Antibody Fv substitutions at a basic site on an IS30 family transposase

Target, an IS30 family transposase from Microbacteriaceae: MIVADYEAGMSAYDLAEKYGHNRGTIMRHLATAGVRSRVAVPTDDEIAHWRELYAQGLGYKTIARRVERNHKTIRKYLTSTA

Starting Fv: VH: QVQLQESGAEVMKPGASVKISCKATGYTFTDYFMEWVKQRPGHGLEWIGEIDPEDGETYYNEKFKGKATFTADTSSNTAYMQLSSLTSEDSAVYYCARFDGNTDYWGQGTTLTVSS VL: DIELTQSPATLSVTPGDSVSLSCRASQSVSNFLHWYQQKSHESPRLLIKYASLLESGIPSRFSGSGSGTDFTLSINSVETEDFGMYFCQQSDGYVHTFGGGTKLEIK

Predicted complex (target, then binder):
């Protein structure tokens, strides 16, 4: 389900690919369902998703593009010293 | 095929400055950080710092602040490191390397010799 | 800065031997530990990323293990092309550091 997948950390880009819609259609569906866009502080589910991508060997900038987040935020939450 | 091609060997006098180039091919230049590494015999590998070619933001190892300056030219897909106020301690091989969470491709190295 | 201590400094082995190289961090680096090979007059080559992930194109006789502060690079049945220097590197946070290296040489 689009809303559940989004709340688990999937980007609108990933949802568009998974469900066969363009990003605009995905974003309209989320807005109609009352889902707030992601902001500065990531949820635990988002961070877990980033860690899954990282465990696959993806880097910070690659993850950032995929999840539509700033790569500095990705790096901050994936590294123990940031 | 990812390739990082560094500029040729340099012989410099103390007090001079040098600019080493690193031309990137085979990938989208702005998708990765570029980092710089110094290698001297008996001193191993030392990380100098990194630049994000996408916005030009830099981060330097404290040891090299004031010594090294990074730039990137996205029109030529080339990263640069300038070393200033050269001393014999700056004689080394310098590598550029591609970084995004790990360092997967390295330039061939640029040998710098600083002698009076 | 996070210090990485590699041991032993030198390993002398015969082709066909299996070996383990150690890298110890002065504080936890989680799994942000990478292994490189450097042959004489060459640039480093990535072998293992994130402690245990084999880089594409690297022979499966190489493997990595560990987490936190203690890491191991293993080579199962050393081949003649494997002789050279091996470095660990940590990338936890923005400041990276390298170990002093282990020289793998023919006995």
């Amino acid at each position: 389900m689009i809303v559940a997948d989004y709340e688990a950390g999937m980007s609108a880009y990933d949802l568009a690919e998974k469900y066969g819609h363009n990003r605009g259609t995905i974003m309209r569906h989320l807005a109609t369902a009352g889902v707030r866009s992601r902001v500065a502080v990531p949820t635990d589910d988002e961070i877990a998703h980033w860690r899954e991508l990282y465990a696959q060997g993806l880097g910070y900038k690659t993850i950032a593009r995929r999840v539509e987040r700033n790569h500095k935020t990705i790096r901050k939450y994936l590294t123990s010293t940031a | 095929q990812v390739q990082l091609q560094e500029s040729g060997a340099e012989v410099m006098k103390p007090g001079a400055s040098v600019k080493i180039s690193c031309k990137a091919t085979g990938y989208t230049f702005t998708d990765y950080f570029m980092e710089w590494v110094k290698q001297r015999p008996g001193h191993g590998l030392e990380w100098i710092g990194e630049i994000d070619p996408e916005d030009g933001e830099t981060y330097y190892n404290e040891k090299f602040k004031g010594k090294a300056t990074f730039t990137a030219d996205t029109s030529s897909n080339t990263a640069y490191m300038q070393l200033s106020s050269l001393t014999s301690e700056d004689s080394a091989v310098y590598y550029c390397a591609r970084f995004d969470g790990n360092t997967d491709y390295w330039g061939q190295g640029t040998t710098l010799t600083v002698s009076s | 800065d996070i210090e990485l201590t590699q041991s032993p400094a030198t390993l002398s082995v015969t082709p066909g031997d299996s070996v383990s190289l150690s890298c110890r961090a002065s504080q936890s680096v989680s799994n942000f530990l990478h292994w490189y090979q450097q042959k004489s007059h060459e640039s480093p080559r990535l072998l293992i990323k994130y402690a245990s992930l084999l880089e594409s194109g690297i022979p499966s006789r190489f493997s990595g293990s560990g987490s936190g502060t203690d890491f191991t690079l293993s080579i199962n049945s050393v081949e003649t092309e494997d002789f050279g220097m091996y470095f660990c590197q940590q990338s936890d946070g923005y400041v990276h550091t390298f170990g002093g290296g282990t020289k793998l040489e023919i006995k």

The site is mostly helical and carries the basic target residues Lys61, Arg65, Lys72 and Arg75, together with His71. Beside them lie Tyr54, Tyr60 and a loop containing Gly57 and Gly59. In the starting Fv, acidic residues of the heavy chain face the basic patch, while aromatic residues of the light chain rest against Tyr54 and Arg75.

All structures and binding outcomes here are computed predictions, and none has been measured. Numbering is sequential along each chain. Binder residues are labelled heavy or light, and unlabelled residues belong to the target. Each round modifies the template, the best design so far, and is compared with it.

Round 1. Light H96I replaces a CDR-L3 histidine that only grazes Arg75. With this substitution, predicted binding gets much worse, and the starting Fv remains the template. The variant cannot be placed reliably on the target. So faint a contact does not explain the loss, although the histidine may help support the neighbouring loops.

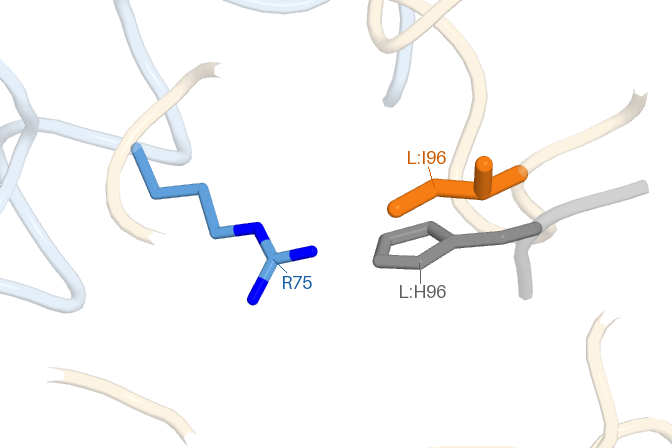
Light H96I beside Arg75, with the old side chain in gray, the new one in orange and target residues in blue. Dashes in these pictures mark polar contacts in a single prediction; some don't hold up in repeat predictions, and the text doesn't count them.

Round 2. Heavy D31H/F33Y is combined with light Y50F. In the template, heavy Asp31 forms a salt bridge with Arg65, heavy Phe33 lies against Lys61 and His71, and light Tyr50 against Tyr54 and Gly57. When these substitutions are introduced, the modelled complex is tighter, and the variant becomes the template. Heavy His31 rests on Arg65 without the salt bridge, and light Phe50 keeps the tyrosine's contacts. Heavy Tyr33 retains the ring packing and adds a hydrogen bond to His71, while heavy Asp55 gains a salt bridge with Lys72. The new polar contacts plausibly help, but no single substitution can be credited.

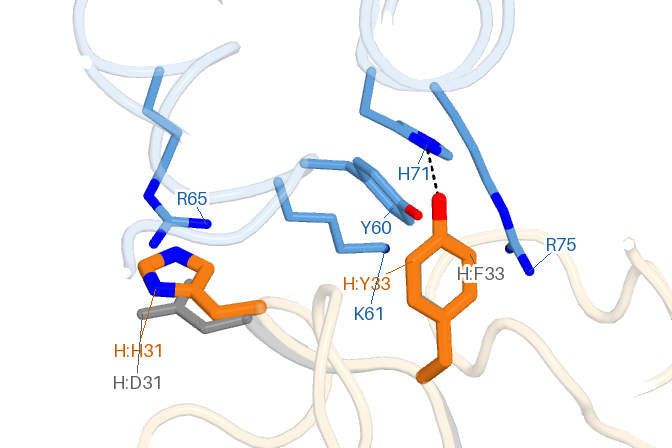
Heavy F33Y and D31H with Tyr60, Lys61, Arg65, His71 and Arg75.

Round 3. Heavy D52E/E57D is combined with light F32Y. In CDR-H2, heavy Asp52 pairs with Lys61 and hydrogen-bonds to His71, and heavy Glu57 pairs with Lys72. Light Phe32, in CDR-L1, contacts Tyr54, Leu78 and Thr79. This variant is expected to bind far less avidly than the template and is dropped. No dependable pose emerges. Since charge is conserved, side-chain reach or the added hydroxyl may be responsible.

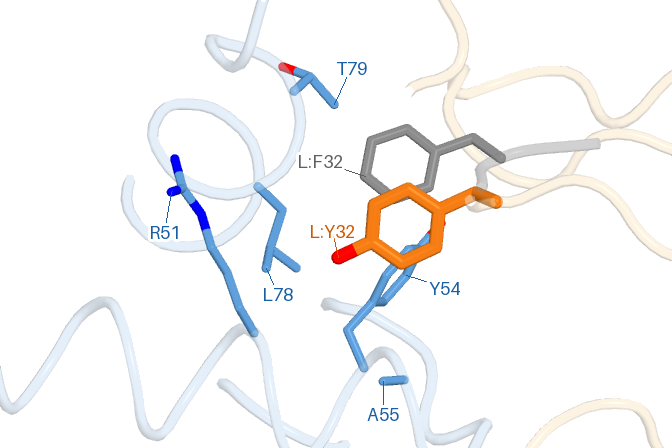
Light F32Y among Arg51, Tyr54, Ala55, Leu78 and Thr79.

Round 4. Heavy Y33E/D52N alters the ring and the carboxylate that each engage Lys61 and His71. In predicted binding, the variant is severely impaired, so the template stands. Its position on the target is uncertain. A new acid at heavy position 33 apparently cannot make up for losing both the aromatic packing and the existing salt bridge.

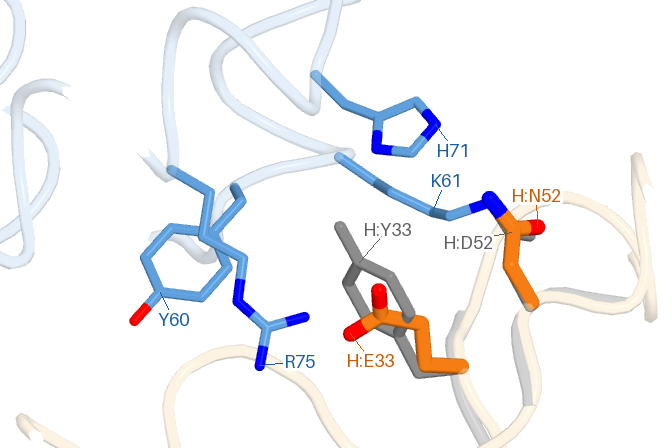
Heavy Y33E/D52N laid onto the earlier design's pose, with Tyr60, Lys61, His71 and Arg75.

Round 5. Heavy Y33S acts on the CDR-H1 tyrosine alone, which lies against Lys61 and His71 and hydrogen-bonds to the latter. Once it is introduced, the computed interaction weakens, and the tyrosine is retained. Heavy Ser33 makes only marginal contact with Lys61. Serine keeps a hydroxyl but is probably too short to reach His71 or fill the space left by the ring.

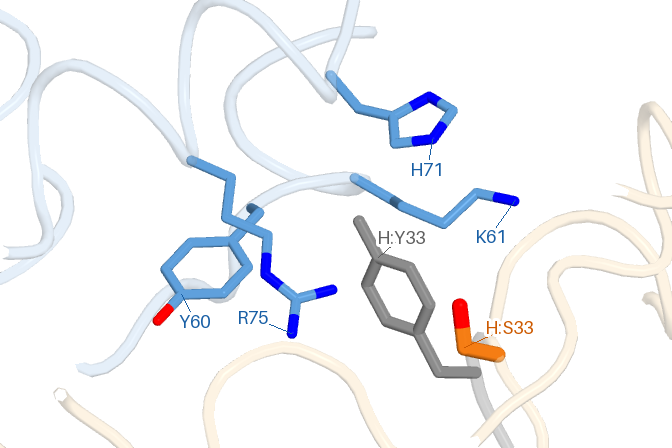
Heavy Y33S with Tyr60, Lys61, His71 and Arg75.

Round 6. Heavy E54K reverses the charge of a CDR-H2 residue that forms a salt bridge with Lys61. Here predicted binding gets far worse, and the substitution is discarded. The model yields no trustworthy arrangement of the complex. The likely cause is that attraction to Lys61 gives way to repulsion on an already positive surface.

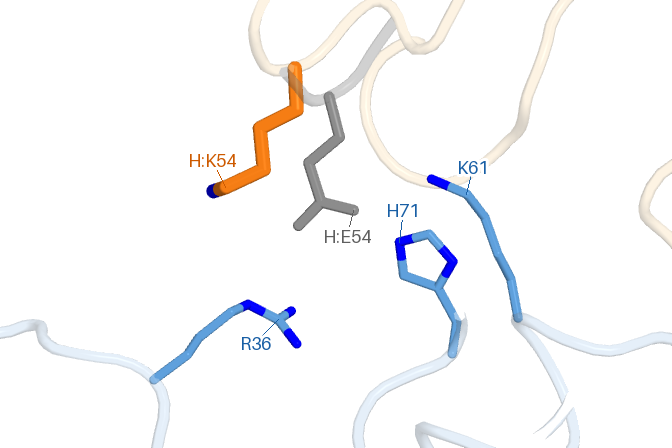
Heavy E54K laid onto the earlier design's pose, with Arg36, Lys61 and His71.

Round 7. Light S91L replaces a CDR-L3 serine at the margins of Tyr54, Tyr60 and Thr79. With leucine in place, the predicted complex is tighter, and this variant becomes the template. Light Leu91 itself only brushes Tyr60, but heavy Phe99 regains the contact with Arg75 seen in the starting Fv, and the backbone of light Gly93 gains a hydrogen bond to that arginine. The benefit therefore seems indirect, perhaps through better packing between CDR-L3 and CDR-H3.

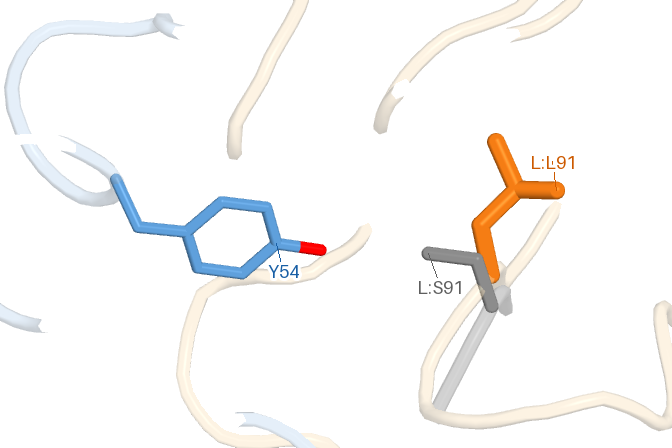
Light S91L near Tyr54.

Round 8. Light F50Y/L91S/Y94D joins two reversions to a new acid. In the template, light Phe50 contacts Tyr54 and Gly57, light Leu91 brushes Tyr60, and light Tyr94 lies against Arg75. The variant is predicted to bind much less avidly and is not carried forward. The pose shifts, light Asp94 finds no lasting contact, and light Gly93 loses its bond to Arg75. Light Tyr50 and light Ser91 touch the same residues as their predecessors. Undoing the leucine and removing the ring beside Arg75 may both contribute.

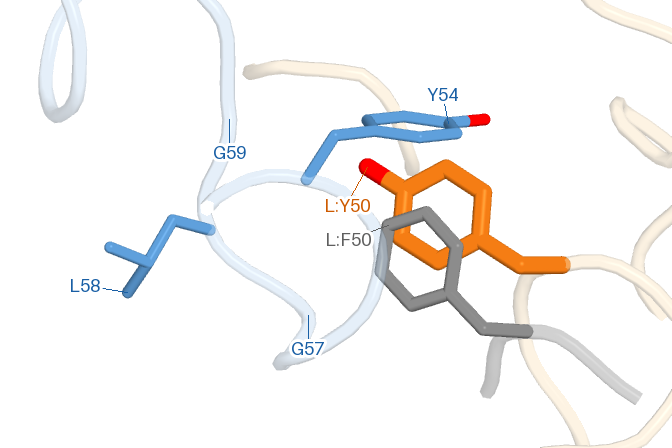
Light F50Y with Tyr54, Gly57, Leu58 and Gly59.

Round 9. Heavy D52G/D100E is combined with light F50K. Heavy Asp52 engages Lys61 and His71, and light Phe50 covers Tyr54 and Gly57. Heavy Asp100, in CDR-H3, sits against Gly59, Tyr60 and Lys61, hydrogen-bonding to the backbone of Tyr60, Lys61 and Thr62 and to the Thr62 side chain. Computed binding is greatly impaired, leaving the template in place. No pose is well supported. Aspartate suits the exposed backbone amides at the start of a helix, and glutamate may be too long there, but the lost salt bridge and added positive charge are also candidates.

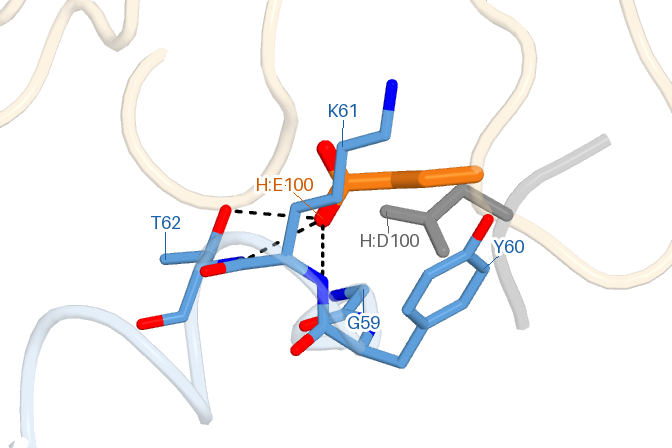
Heavy D100E with Gly59, Tyr60, Lys61 and Thr62.

Round 10. Heavy F99L exchanges the CDR-H3 ring that lies against Tyr60 and Arg75 for a branched side chain. Once leucine is introduced, the modelled interaction weakens, so phenylalanine stays. Heavy Leu99 has no persistent contact with the target. Hydrophobicity alone appears insufficient without the reach and flat face of the ring.

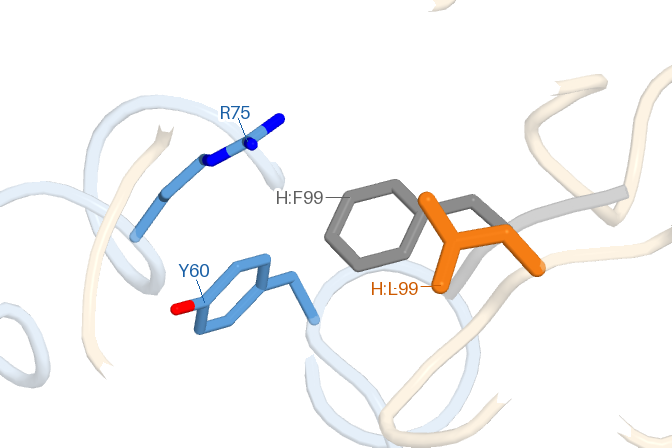
Heavy F99L with Tyr60 and Arg75.

Round 11. Light Y94P replaces the CDR-L3 tyrosine that rests on Arg75. With proline here, predicted binding gets worse, and the template is kept. Light Pro94 does not hold a target contact, and the bond from light Gly93 to Arg75 disappears. As in round 8, the result suggests that Arg75 favors a ring alongside it, though proline may also reshape the loop.

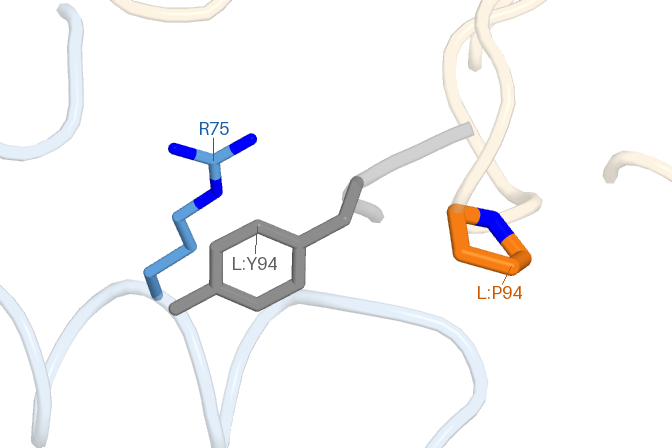
Light Y94P beside Arg75.

Round 12. Light F32I/F50G replaces two rings that both contact Tyr54 in the template, with light Phe50 also touching Gly57. When the pair is introduced, the computed complex is tighter, and the variant becomes the template. Light Ile32 still meets Tyr54, whereas light Gly50 has no stable contact. The backbone of heavy Gly101 gains a hydrogen bond to Tyr54, and light Leu53 settles against Gln56, while heavy Phe99 and light Gly93 lose their contacts with Arg75. Reduced bulk may let the Tyr54 helix sit closer, but the two substitutions are not tested separately.

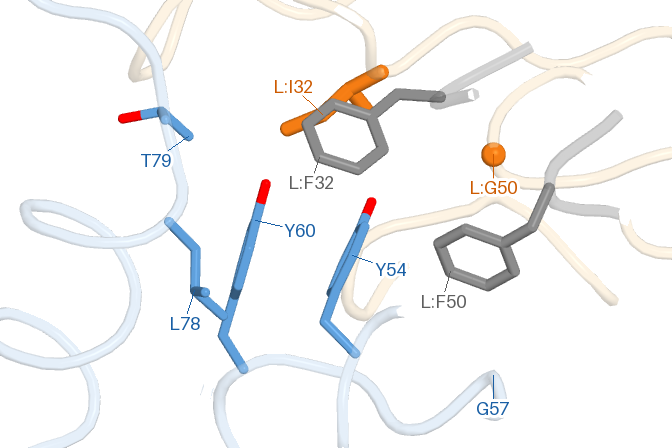
Light F32I/F50G with Tyr54, Gly57, Tyr60, Leu78 and Thr79.

Round 13. Heavy Y33Q puts a flexible amide in place of the ring that engages Lys61 and His71. This Fv is expected to bind far less avidly than the template and is set aside. Heavy Gln33 lies against Tyr60 in a shifted pose. Heavy His31 leaves Arg65, and heavy Asp100 loses its packing against Tyr60 and Lys61. New heavy-chain contacts with Gly59, Lys72 and Arg75 apparently do not compensate, suggesting that the ring helps hold the heavy loops in register.

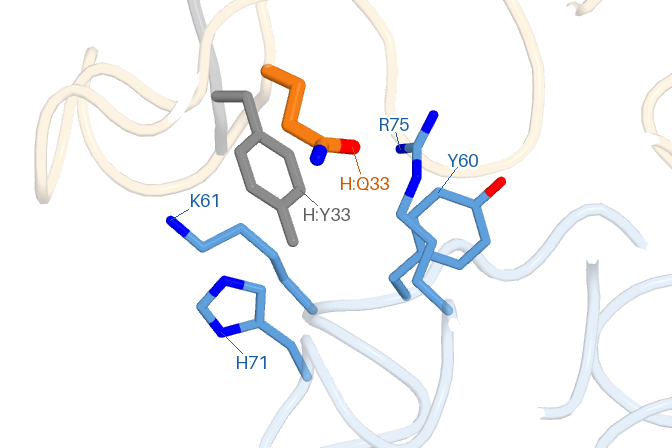
Heavy Y33Q with Tyr60, Lys61, His71 and Arg75.

Round 14. Heavy Y32S/D55E changes a CDR-H1 tyrosine that skims Lys61 and Thr62 and a CDR-H2 aspartate paired with Lys72. Predicted binding is impaired, and neither substitution is kept. Heavy Glu55 preserves the salt bridge, and heavy Ser32 still skims Lys61. The contacts change too little to explain the result.

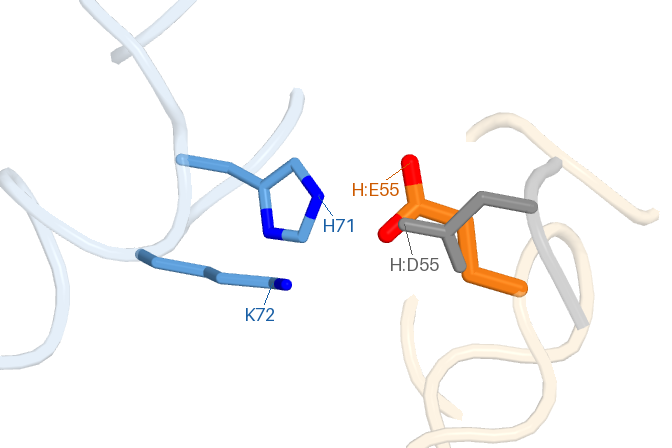
Heavy D55E with His71 and Lys72.

Round 15. Heavy Y33R places a long, basic side chain where tyrosine meets Lys61 and His71. Once arginine is introduced, the predicted interaction weakens, and the template is unchanged. The Fv adopts a different pose, in which heavy Arg33 lies against Tyr54, Gly57 and Tyr60, hydrogen-bonds to the backbone of Tyr54 and Leu58, and forms a main-chain bond with Gly57. Loss of the ring and repulsion from Lys61 may disfavor the original arrangement.

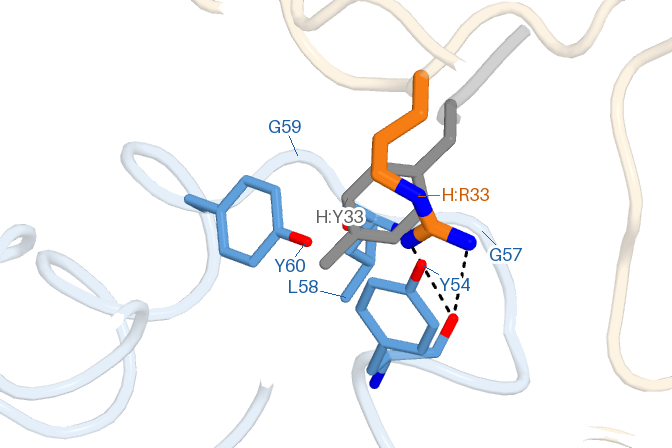
Heavy Y33R, with the old binder laid onto the new pose, near Tyr54, Gly57, Leu58, Gly59 and Tyr60.

Round 16. Heavy E57D/G101I is combined with light K49Y. Heavy Glu57 pairs with Lys72, the heavy Gly101 backbone bonds to Tyr54, and light Lys49, a framework residue, touches Gly57. For this combination, modelled binding gets much worse, and the template is retained. Heavy Asp57 keeps its salt bridge, but the pose shifts, with heavy Ile101 making a main-chain bond to Gly57 and light Tyr49 meeting Gln56. Despite new packing on Leu58, Lys61 and Arg75, heavy Phe99 leaves Tyr60, and heavy Asp100 loses its Gly59 contact and its bond to the Tyr60 backbone. Added bulk near the target loop may displace CDR-H3.

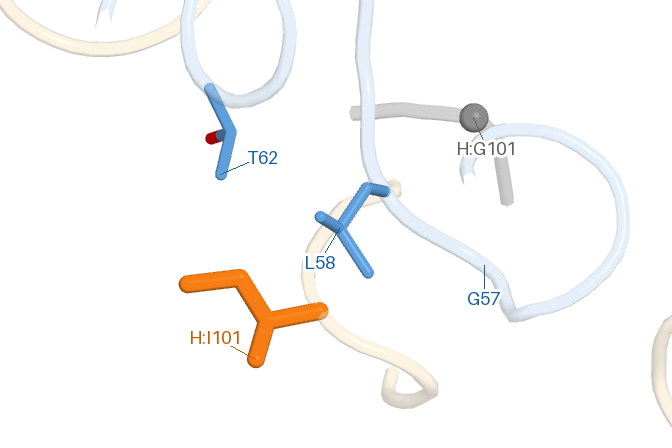
Heavy G101I, with the old binder laid onto the new pose, near Gly57, Leu58 and Thr62.

Round 17. Heavy H31N replaces the CDR-H1 histidine resting on Arg65. With asparagine introduced, the predicted complex is weaker, and histidine is kept. Heavy Asn31 also rests on Arg65, so the contacts offer no clear explanation. The imidazole may present a broader surface to the arginine.

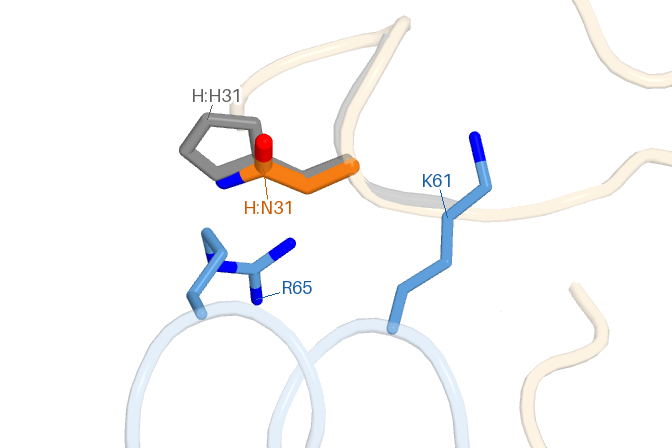
Heavy H31N, with the old binder laid onto the new pose, near Lys61 and Arg65.

The best design is the template from round 12, which differs from the start by heavy D31H/F33Y and light F32I/Y50G/S91L. Its predicted binding is far better than that of the starting Fv, and its interface is modelled with moderate confidence.

Final Fv: VH: QVQLQESGAEVMKPGASVKISCKATGYTFTHYYMEWVKQRPGHGLEWIGEIDPEDGETYYNEKFKGKATFTADTSSNTAYMQLSSLTSEDSAVYYCARFDGNTDYWGQGTTLTVSS VL: DIELTQSPATLSVTPGDSVSLSCRASQSVSNILHWYQQKSHESPRLLIKGASLLESGIPSRFSGSGSGTDFTLSINSVETEDFGMYFCQQLDGYVHTFGGGTKLEIK

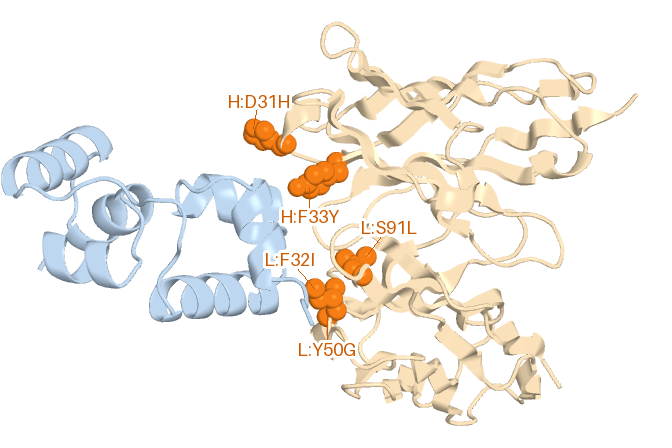
The whole final complex, with the target in pale blue, the binder in pale orange and side chains that differ from the start as orange spheres.

The predictions favor an acidic heavy-chain surface facing the basic patch. Heavy Asp52 and Glu54 pair with Lys61, heavy Asp55 and Glu57 with Lys72, and heavy Glu50 with Arg75, while heavy Asp100 caps the backbone from Tyr60 to Thr62. Of these acids, only heavy Glu54 is tested alone, so the case for the others rests on modelled contacts and, for most, on combined substitutions.

They also favor rings at specific positions: tyrosine at heavy 33 against Lys61 and His71, histidine at heavy 31 against Arg65, phenylalanine at heavy 99 against Tyr60, and tyrosine at light 94 against Arg75. Around Tyr54, the preference is for less bulk, with isoleucine at light 32 and glycine at light 50 taken together. Leucine at light 91 and histidine at light 96 are favored despite making little direct contact.

The changes to avoid, on these predictions, are positive charge near Lys61, loss of the favored rings and, less certainly, added bulk at heavy 101 or light 49. Changing the length of an acid should not be assumed harmless, since every combination containing such a swap lowers predicted binding.